Designing a minibinder against a DUF982 domain-containing protein

The target is a DUF982 domain-containing protein from the Rhizobium/Agrobacterium group.

Target sequence: MHPNEIPKPTEIEWQPVMVTFPDGRVHKICGPLEAFEVLSCEPEDKLYLNAKLCCRLAMERKMSADKARLAFIAATLERMLKVV

Starting binder: QEFSIDFKGGKKEVLRKLIRSFRSEMKRVEDSEEEEDEDSEEDEIVIYLNQIFLDSLEKVLKSQ

Predicted structure:
Amino acid sequence: MHPNEIPKPTEIEWQPVMVTFPDGRVHKICGPLEAFEVLSCEPEDKLYLNAKLCCRLAMERKMSADKARLAFIAATLERMLKVV
Amino acid sequence: QEFSIDFKGGKKEVLRKLIRSFRSEMKRVEDSEEEEDEDSEEDEIVIYLNQIFLDSLEKVLKSQ
Repeated sequence: MHPNEIPKPTEIEWQPVMVTFPDGRVHKICGPLEAFEVLSCEPEDKLYLNAKLCCRLAMERKMSADKARLAFIAATLERMLKVV
Repeated sequence: QEFSIDFKGGKKEVLRKLIRSFRSEMKRVEDSEEEEDEDSEEDEIVIYLNQIFLDSLEKVLKSQ
């Protein structure tokens, strides 16, 4: 048995989410670690806090990556709703 | 499946299409895991996000 039998947080990936922010920056979010970092740069609201929690849980393997991806997408769409 | 959100082209029509795609994705995930998890924190979080997102969707549609 070795420590490397458990995937590292940076090895947890999901189908990419591409986000082009209003300033033109493009982020390709391939997993919960990158998503957590993006969410941490924003003002906190309920969807952002939930998305960060889900991403943390996915990195701890307590939540499926697919569910955490949904939470990230939901928070990002909510942000888009506020600016359109 | 890759999901793409482009704020630069943000129009109501684009957001409406994204919301449809997201609802389809939620249903796929929900259908695959709906019975295995009854008392977990993760299920409550997913349910809460679905409700909040649907509420926001209705507000957008009514504002137009």

All structures here, and all verdicts on binding, are computed rather than measured.

Q: What does Phe7→Arg/Lys8→Arg/Lys12→Pro do to the starting binder?

A: It is predicted to boost binding. In the binder's loop, Arg7 keeps Phe7's backbone hydrogen bond to target Thr20. It gives up target Met80 and Val83 but adds a salt bridge to target Glu42 and a hydrogen bond to Tyr48, which may outweigh having target Arg79's positive charge nearby. Arg8 additionally reaches target Pro22 and Gly24, while position 12 makes no lasting contact. This design becomes the parent, the best so far, on which further swaps are made.

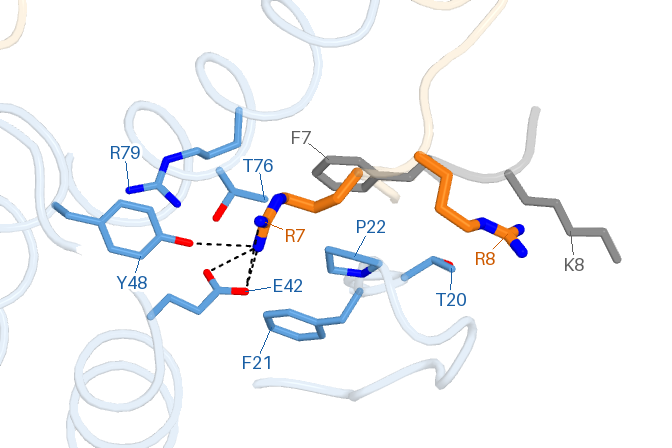
Phe7→Arg/Lys8→Arg near target Thr20, Pro22, Glu42 and Tyr48, with old side chains gray, new ones orange and target residues blue. Each close-up shows one of several predicted models, with close polar atoms joined by dashes; the discussion ignores those that don't recur across predictions.

Q: How does Asp6→Ser/Glu25→Asp/Met26→Leu/Leu49→Met fare?

A: It is predicted to diminish binding sharply, and no reliable complex emerges. In the parent, binder Glu25 pairs with target Arg69 and, like Met26, rests on target Leu70. A shorter Asp might fall short, but any of the four swaps could be responsible.

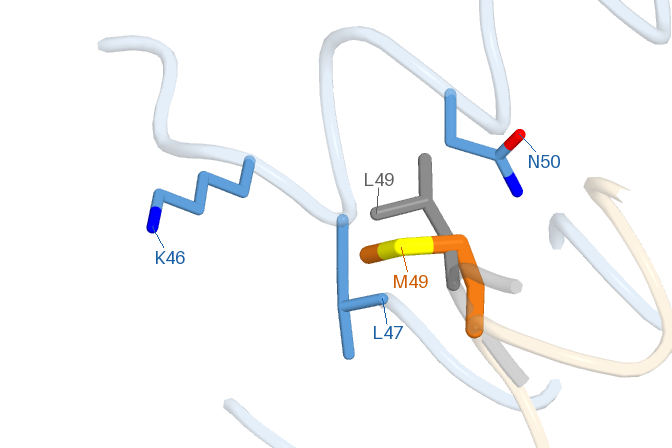
Leu49→Met overlaid on the parent's pose, near target Lys46, Leu47 and Asn50.

Q: What about Phe22→Val/Val29→Tyr/Asn50→Phe/Gln64→Leu?

A: This design is predicted to be very damaging, and its placement is uncertain. Phe22, in the binder's first helix, covers target Leu70, Ile73, Ala74 and Leu77. Valine probably leaves that hydrophobic patch underfilled, though the bulkier Tyr29 and Phe50 could also interfere.

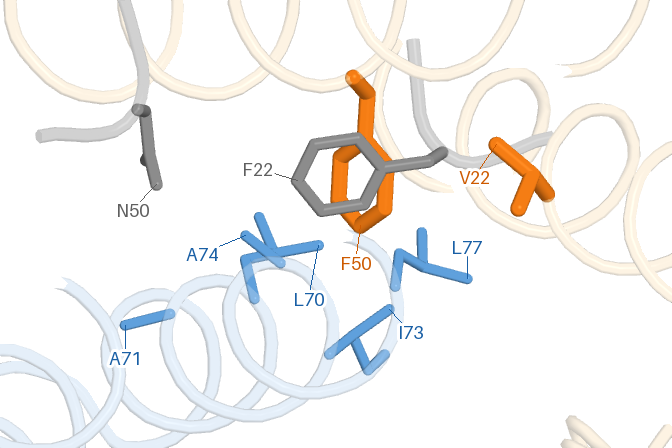
Phe22→Val/Asn50→Phe near target Leu70, Ile73, Ala74 and Leu77.

Q: What follows from Asp6→Asn/Asn50→Ser/Leu57→Ile?

A: The swaps are predicted to be tolerated, with no clear gain, so the parent stays. Binder Asn6 still lies against target Thr20, Ile57 still meets target Leu81, and position 50 remains peripheral. The charge on Asp6 appears dispensable.

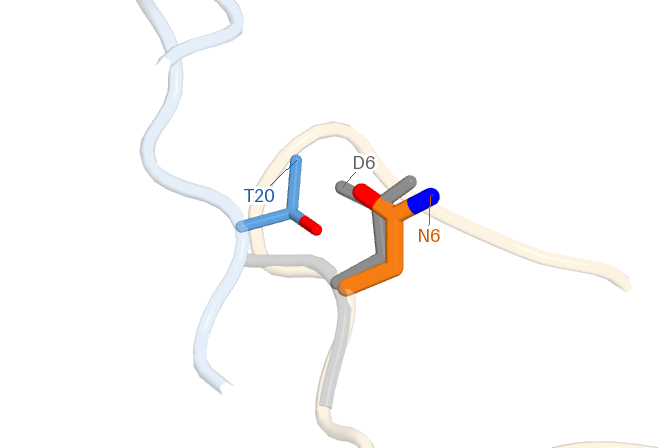
Asp6→Asn beside target Thr20.

Q: How does Gln1→Ser/Asp43→Phe/Phe53→Leu/Val60→Ile compare?

A: It is predicted to be advantageous and becomes the parent. In the binder's second helix, Phe43 trades a salt bridge with target Lys67 for added packing on target Leu70. Leu53 keeps target Ala74, Leu77 and Glu78, exchanging Leu47 for Leu81. Ser1 and Ile60 engage less than their predecessors, so a better hydrophobic fit at 43 and 53 is a plausible explanation.

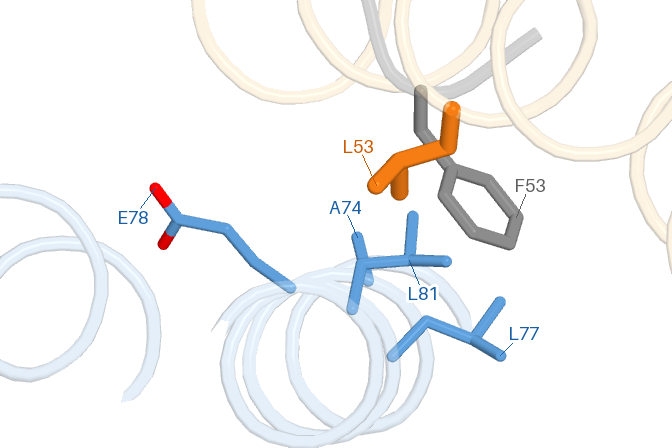
Phe53→Leu, with the old binder overlaid on the new pose, near target Ala74, Leu77, Glu78 and Leu81.

Q: What happens with Asp6→Glu/Arg7→Lys/Arg8→Glu/Ile45→Arg?

A: Predicted binding falls steeply, with no dependable pose. Lysine keeps Arg7's charge but lacks its broad hydrogen-bonding tip, and Glu8 reverses the charge next door. Disturbing this binder loop may be the cause, although no swap is tested alone.

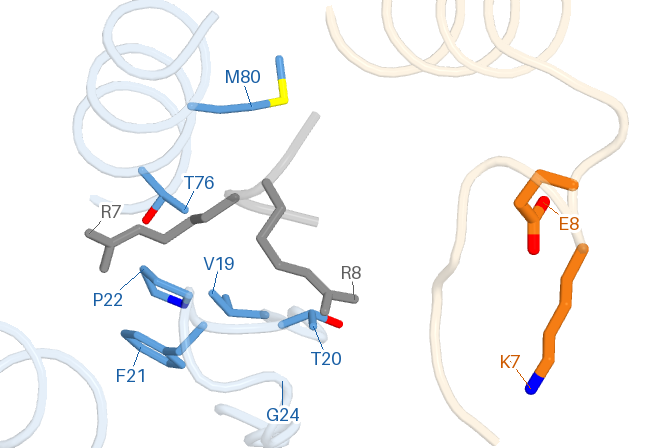
Arg7→Lys/Arg8→Glu overlaid on the parent's pose, near target Thr20, Phe21 and Pro22.

Q: What is the effect of Phe3→Val/Arg7→Trp/Leu57→Val?

A: It is predicted to diminish binding greatly. Binder Trp7 packs widely, reaching target Val38, but forfeits the salt bridge to target Glu42 and the hydrogen bond to Tyr48. Val3 and Val57 keep their partners with less bulk. Lost polar bonds or thinner packing could each contribute.

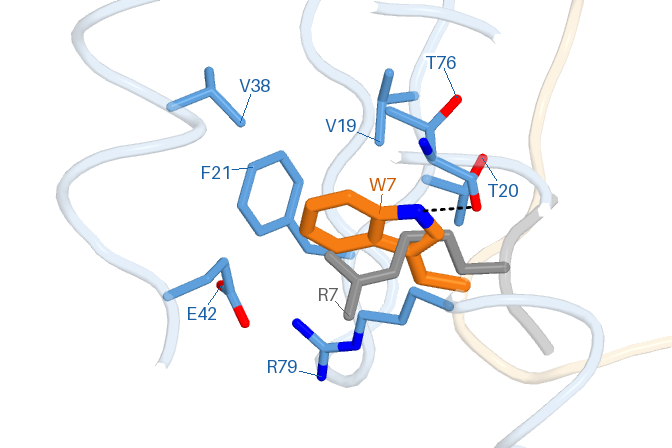
Arg7→Trp among target Phe21, Val38, Glu42, Thr76 and Arg79.

Q: Where does Glu2→Gly/Ser56→Val/Leu57→Ala lead?

A: It is predicted to boost binding substantially and becomes the parent. Binder position 2 only grazes the target before and after, position 56 makes no lasting contact, and Ala57 still meets target Leu81. Binder Leu49 gains target Lys46, but these small shifts do not explain so large a gain.

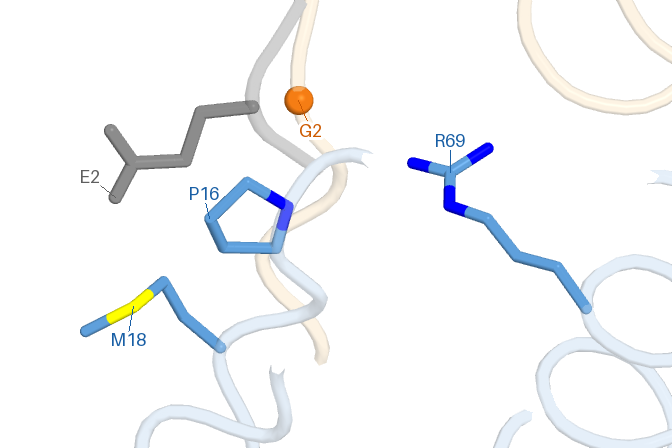
Glu2→Gly near target Pro16, Met18 and Arg69.

Q: What comes of Ser1→Glu/Arg7→Tyr/Val46→Lys?

A: The set is predicted to be severely damaging and cannot be placed with confidence. Binder Tyr7 cannot form a salt bridge with target Glu42, and Lys46 puts a charge where valine sat against target Ala71. Either might be costly.

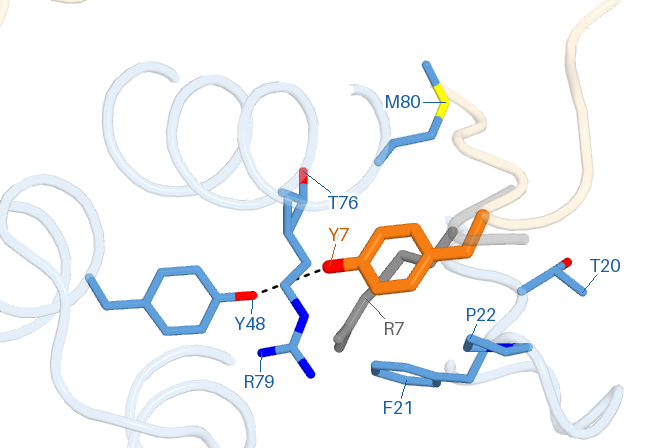
Arg7→Tyr near target Phe21, Pro22, Tyr48 and Arg79.

Q: And Arg7→Lys/Leu15→Val/Glu33→Arg/Leu53→Phe?

A: A large drop in binding is predicted. Binder Lys7 keeps the bridge to target Glu42 but loses Pro22, so that bridge alone does not rescue the design. Val15 no longer reaches target Leu81, and Arg33 replaces an attraction to target Lys67 with a like charge. Phe53 keeps leucine's partners. Several losses probably add up.

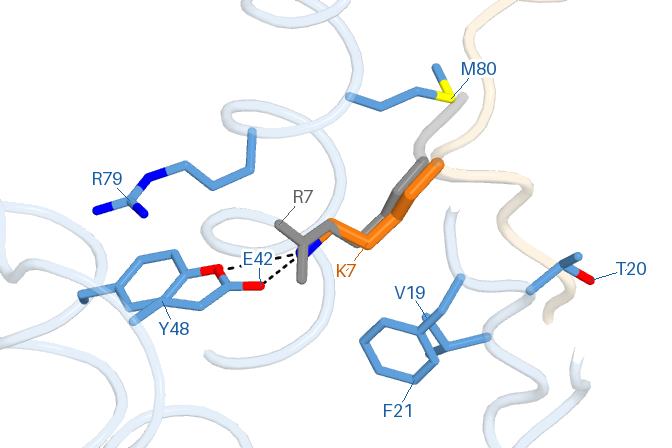
Arg7→Lys near target Phe21, Glu42, Tyr48 and Arg79.

Q: How does the binder respond to Phe3→Trp/Met26→Arg/Asp39→Ala?

A: The swaps are predicted to diminish binding heavily, leaving no trustworthy pose. Binder Ala39 cannot reproduce aspartate's salt bridge to target Lys67 or its hydrogen bond to the Ser64 backbone. Arg26 brings a charge to where methionine touched target Leu70, and Trp3 may crowd target Ile73.

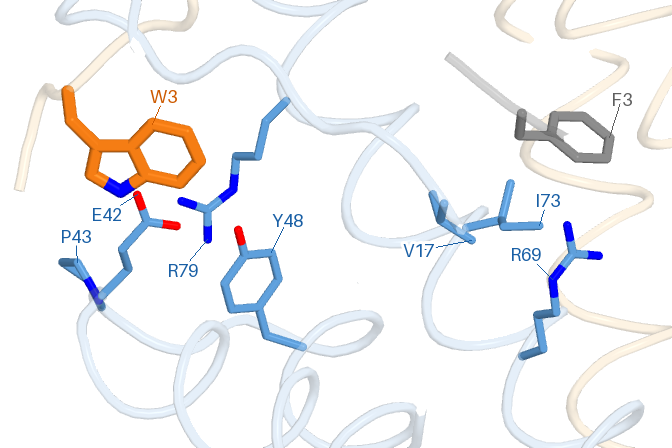
Phe3→Trp overlaid on the parent's pose, near target Val17, Arg69 and Ile73.

Q: What does Gly9→Tyr/Phe43→Glu/Leu49→Thr bring?

A: It is predicted to be highly damaging, and the binder settles in a different pose. Its Glu43 loses phenylalanine's hold on target Lys67 and Leu70. Thr49 leaves target Lys46 and Leu47 and hydrogen-bonds to Asn50, while Tyr9 lands on target Val17 and Ile73. These new contacts may simply reflect the displacement.

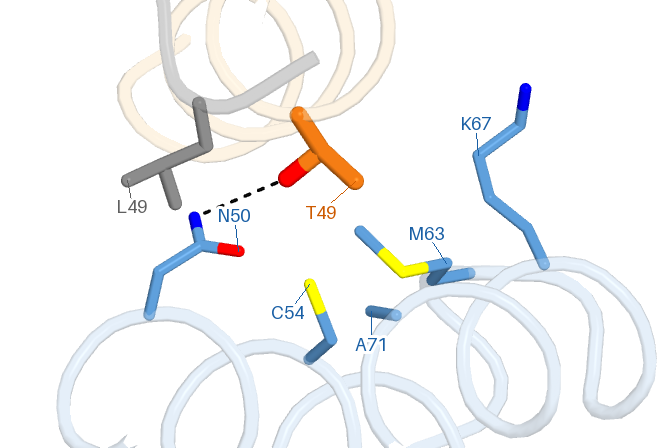
Leu49→Thr, with the old binder overlaid on the new pose, near target Asn50, Cys54 and Lys67.

Q: What is the verdict on Ser1→Gln/Asp6→Ser/Leu53→Phe?

A: Binding is predicted to be much weaker. Binder Gln1 gains backbone hydrogen bonds to target Gln15 and Arg69, but Ser6 only brushes target Thr20, and Phe53 loses target Ala74 and Leu81. Both returns to Phe53 fare badly, hinting that leucine fits better, though other swaps accompany each.

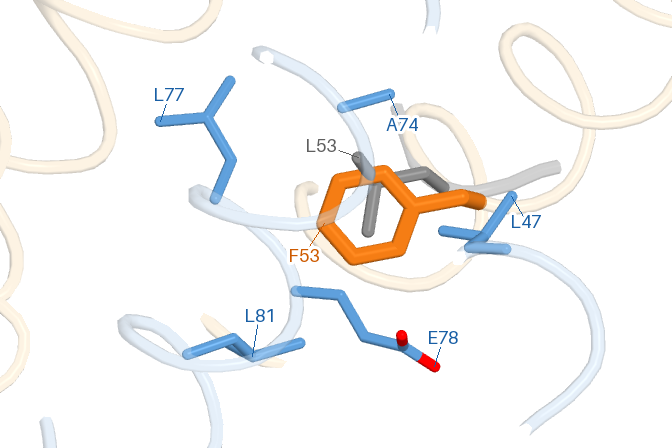
Leu53→Phe among target Leu47, Ala74, Leu77, Glu78 and Leu81.

Q: How about Ile5→Asn/Leu18→Arg/Phe22→Asn?

A: This is predicted to be strongly damaging, with no credible complex. All three original binder residues converge on target Leu77, and Ile5 and Leu18 also meet target Met80. Polar replacements probably dismantle this hydrophobic core and may upset the binder's own fold.

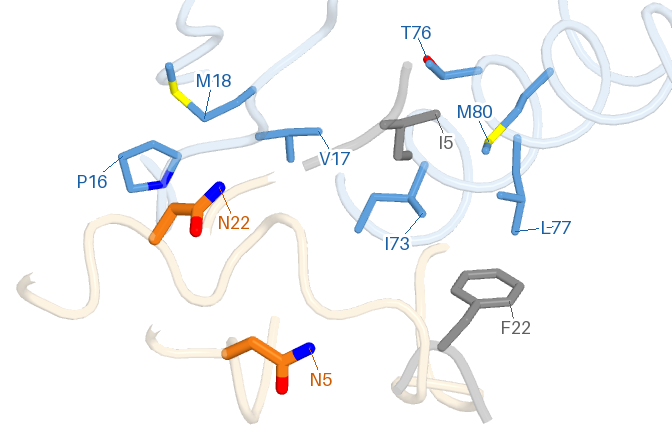
Ile5→Asn/Phe22→Asn overlaid on the parent's pose, near target Ile73, Leu77 and Met80.

Q: What results from Phe3→Tyr/Phe43→Glu/Val46→Tyr?

A: The design is predicted to diminish binding considerably. Binder Tyr3 adds a backbone hydrogen bond to target Pro16 and packing on Val17 and Leu77. However, Glu43 again makes no lasting contact, and Tyr46 shifts from target Ala71 to Lys67. Poorer seating of the binder's second helix may outweigh the gains.

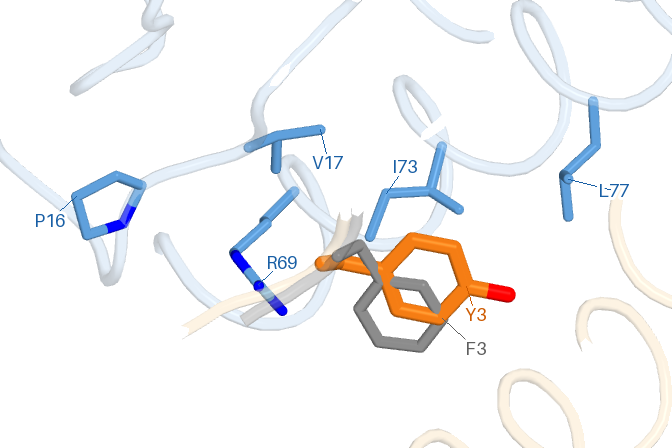
Phe3→Tyr near target Pro16, Val17, Ile73 and Leu77.

Q: How does Arg7→His/Leu15→Asp/Ala57→Gly perform?

A: Far poorer binding is predicted, and the pose is unresolved. Binder His7 lacks arginine's reach and dependable charge, Asp15 puts an acid where leucine met target Met80 and Leu81, and Gly57 may loosen its helix. Their shares cannot be separated.

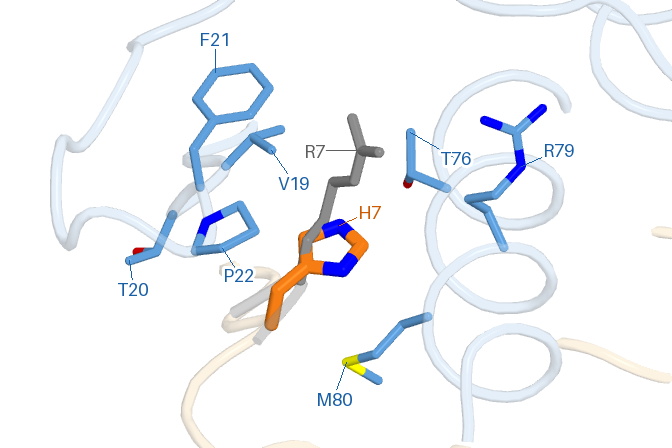
Arg7→His near target Thr20, Phe21, Pro22 and Arg79.

Q: What does Ile5→Val/Glu25→Leu/Met26→His/Ile45→Asn do?

A: It is predicted to be very damaging and yields no convincing placement. Binder Val5 offers less bulk to target Thr76, Leu77 and Met80, Leu25 cannot pair with target Arg69, and His26 is more polar beside target Leu70. Any of these could matter.

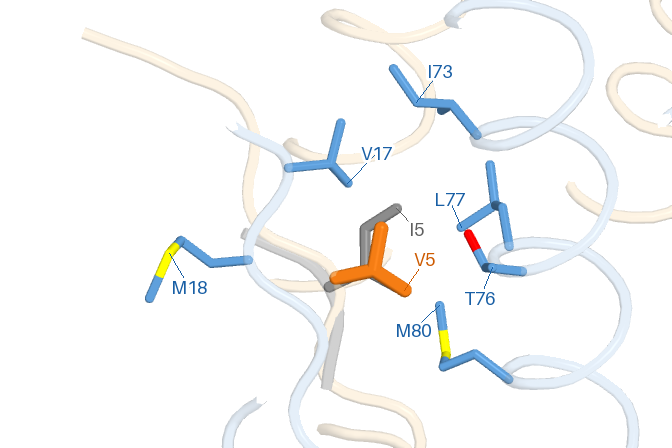
Ile5→Val near target Thr76, Leu77 and Met80.

The best design overall is the parent produced by Glu2→Gly/Ser56→Val/Leu57→Ala, which also carries Phe7→Arg/Lys8→Arg/Lys12→Pro and Gln1→Ser/Asp43→Phe/Phe53→Leu/Val60→Ile. It is predicted to bind far better than the starting binder, with a confidently modelled interface.

Final binder: SGFSIDRRGGKPEVLRKLIRSFRSEMKRVEDSEEEEDEDSEEFEIVIYLNQILLDVAEKILKSQ

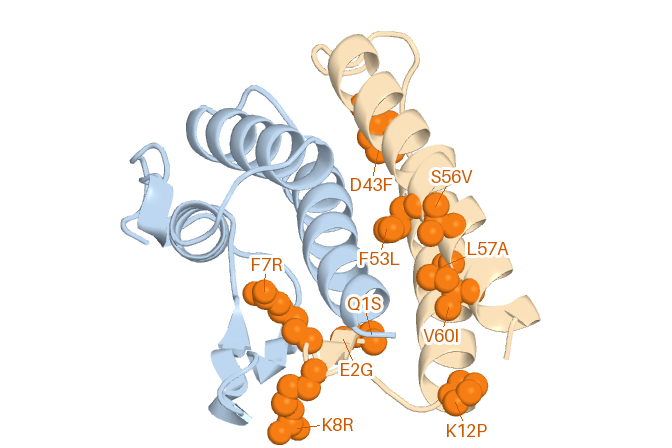
The final complex, target pale blue and binder pale orange, with side chains that differ from the start as orange spheres.

The predictions favor hydrophobic cover over the target's helical face from Leu70 to Leu81. The binder supplies it with Phe3, Ile5, Leu15, Leu18, Phe22, Met26, Phe43, Val46 and Leu53, while a small alanine suffices at 57. Binder Leu49 extends the cover to target Leu47. Along the target's strand, the predictions favor backbone pairing from binder positions 3, 5 and 7 to target Met18 and Thr20, with arginine at 7 reaching target Glu42. They also favor acidic binder residues at 25, facing target Arg69, and at 33, 37 and 39, around target Lys67.

Because the swaps come in groups, these preferences are inferences. The predictions argue against polar or charged side chains on the hydrophobic face, shrinking binder Phe22, replacing Arg7 and removing the acids near target Lys67. Extra contacts in one place do not guarantee better predicted binding.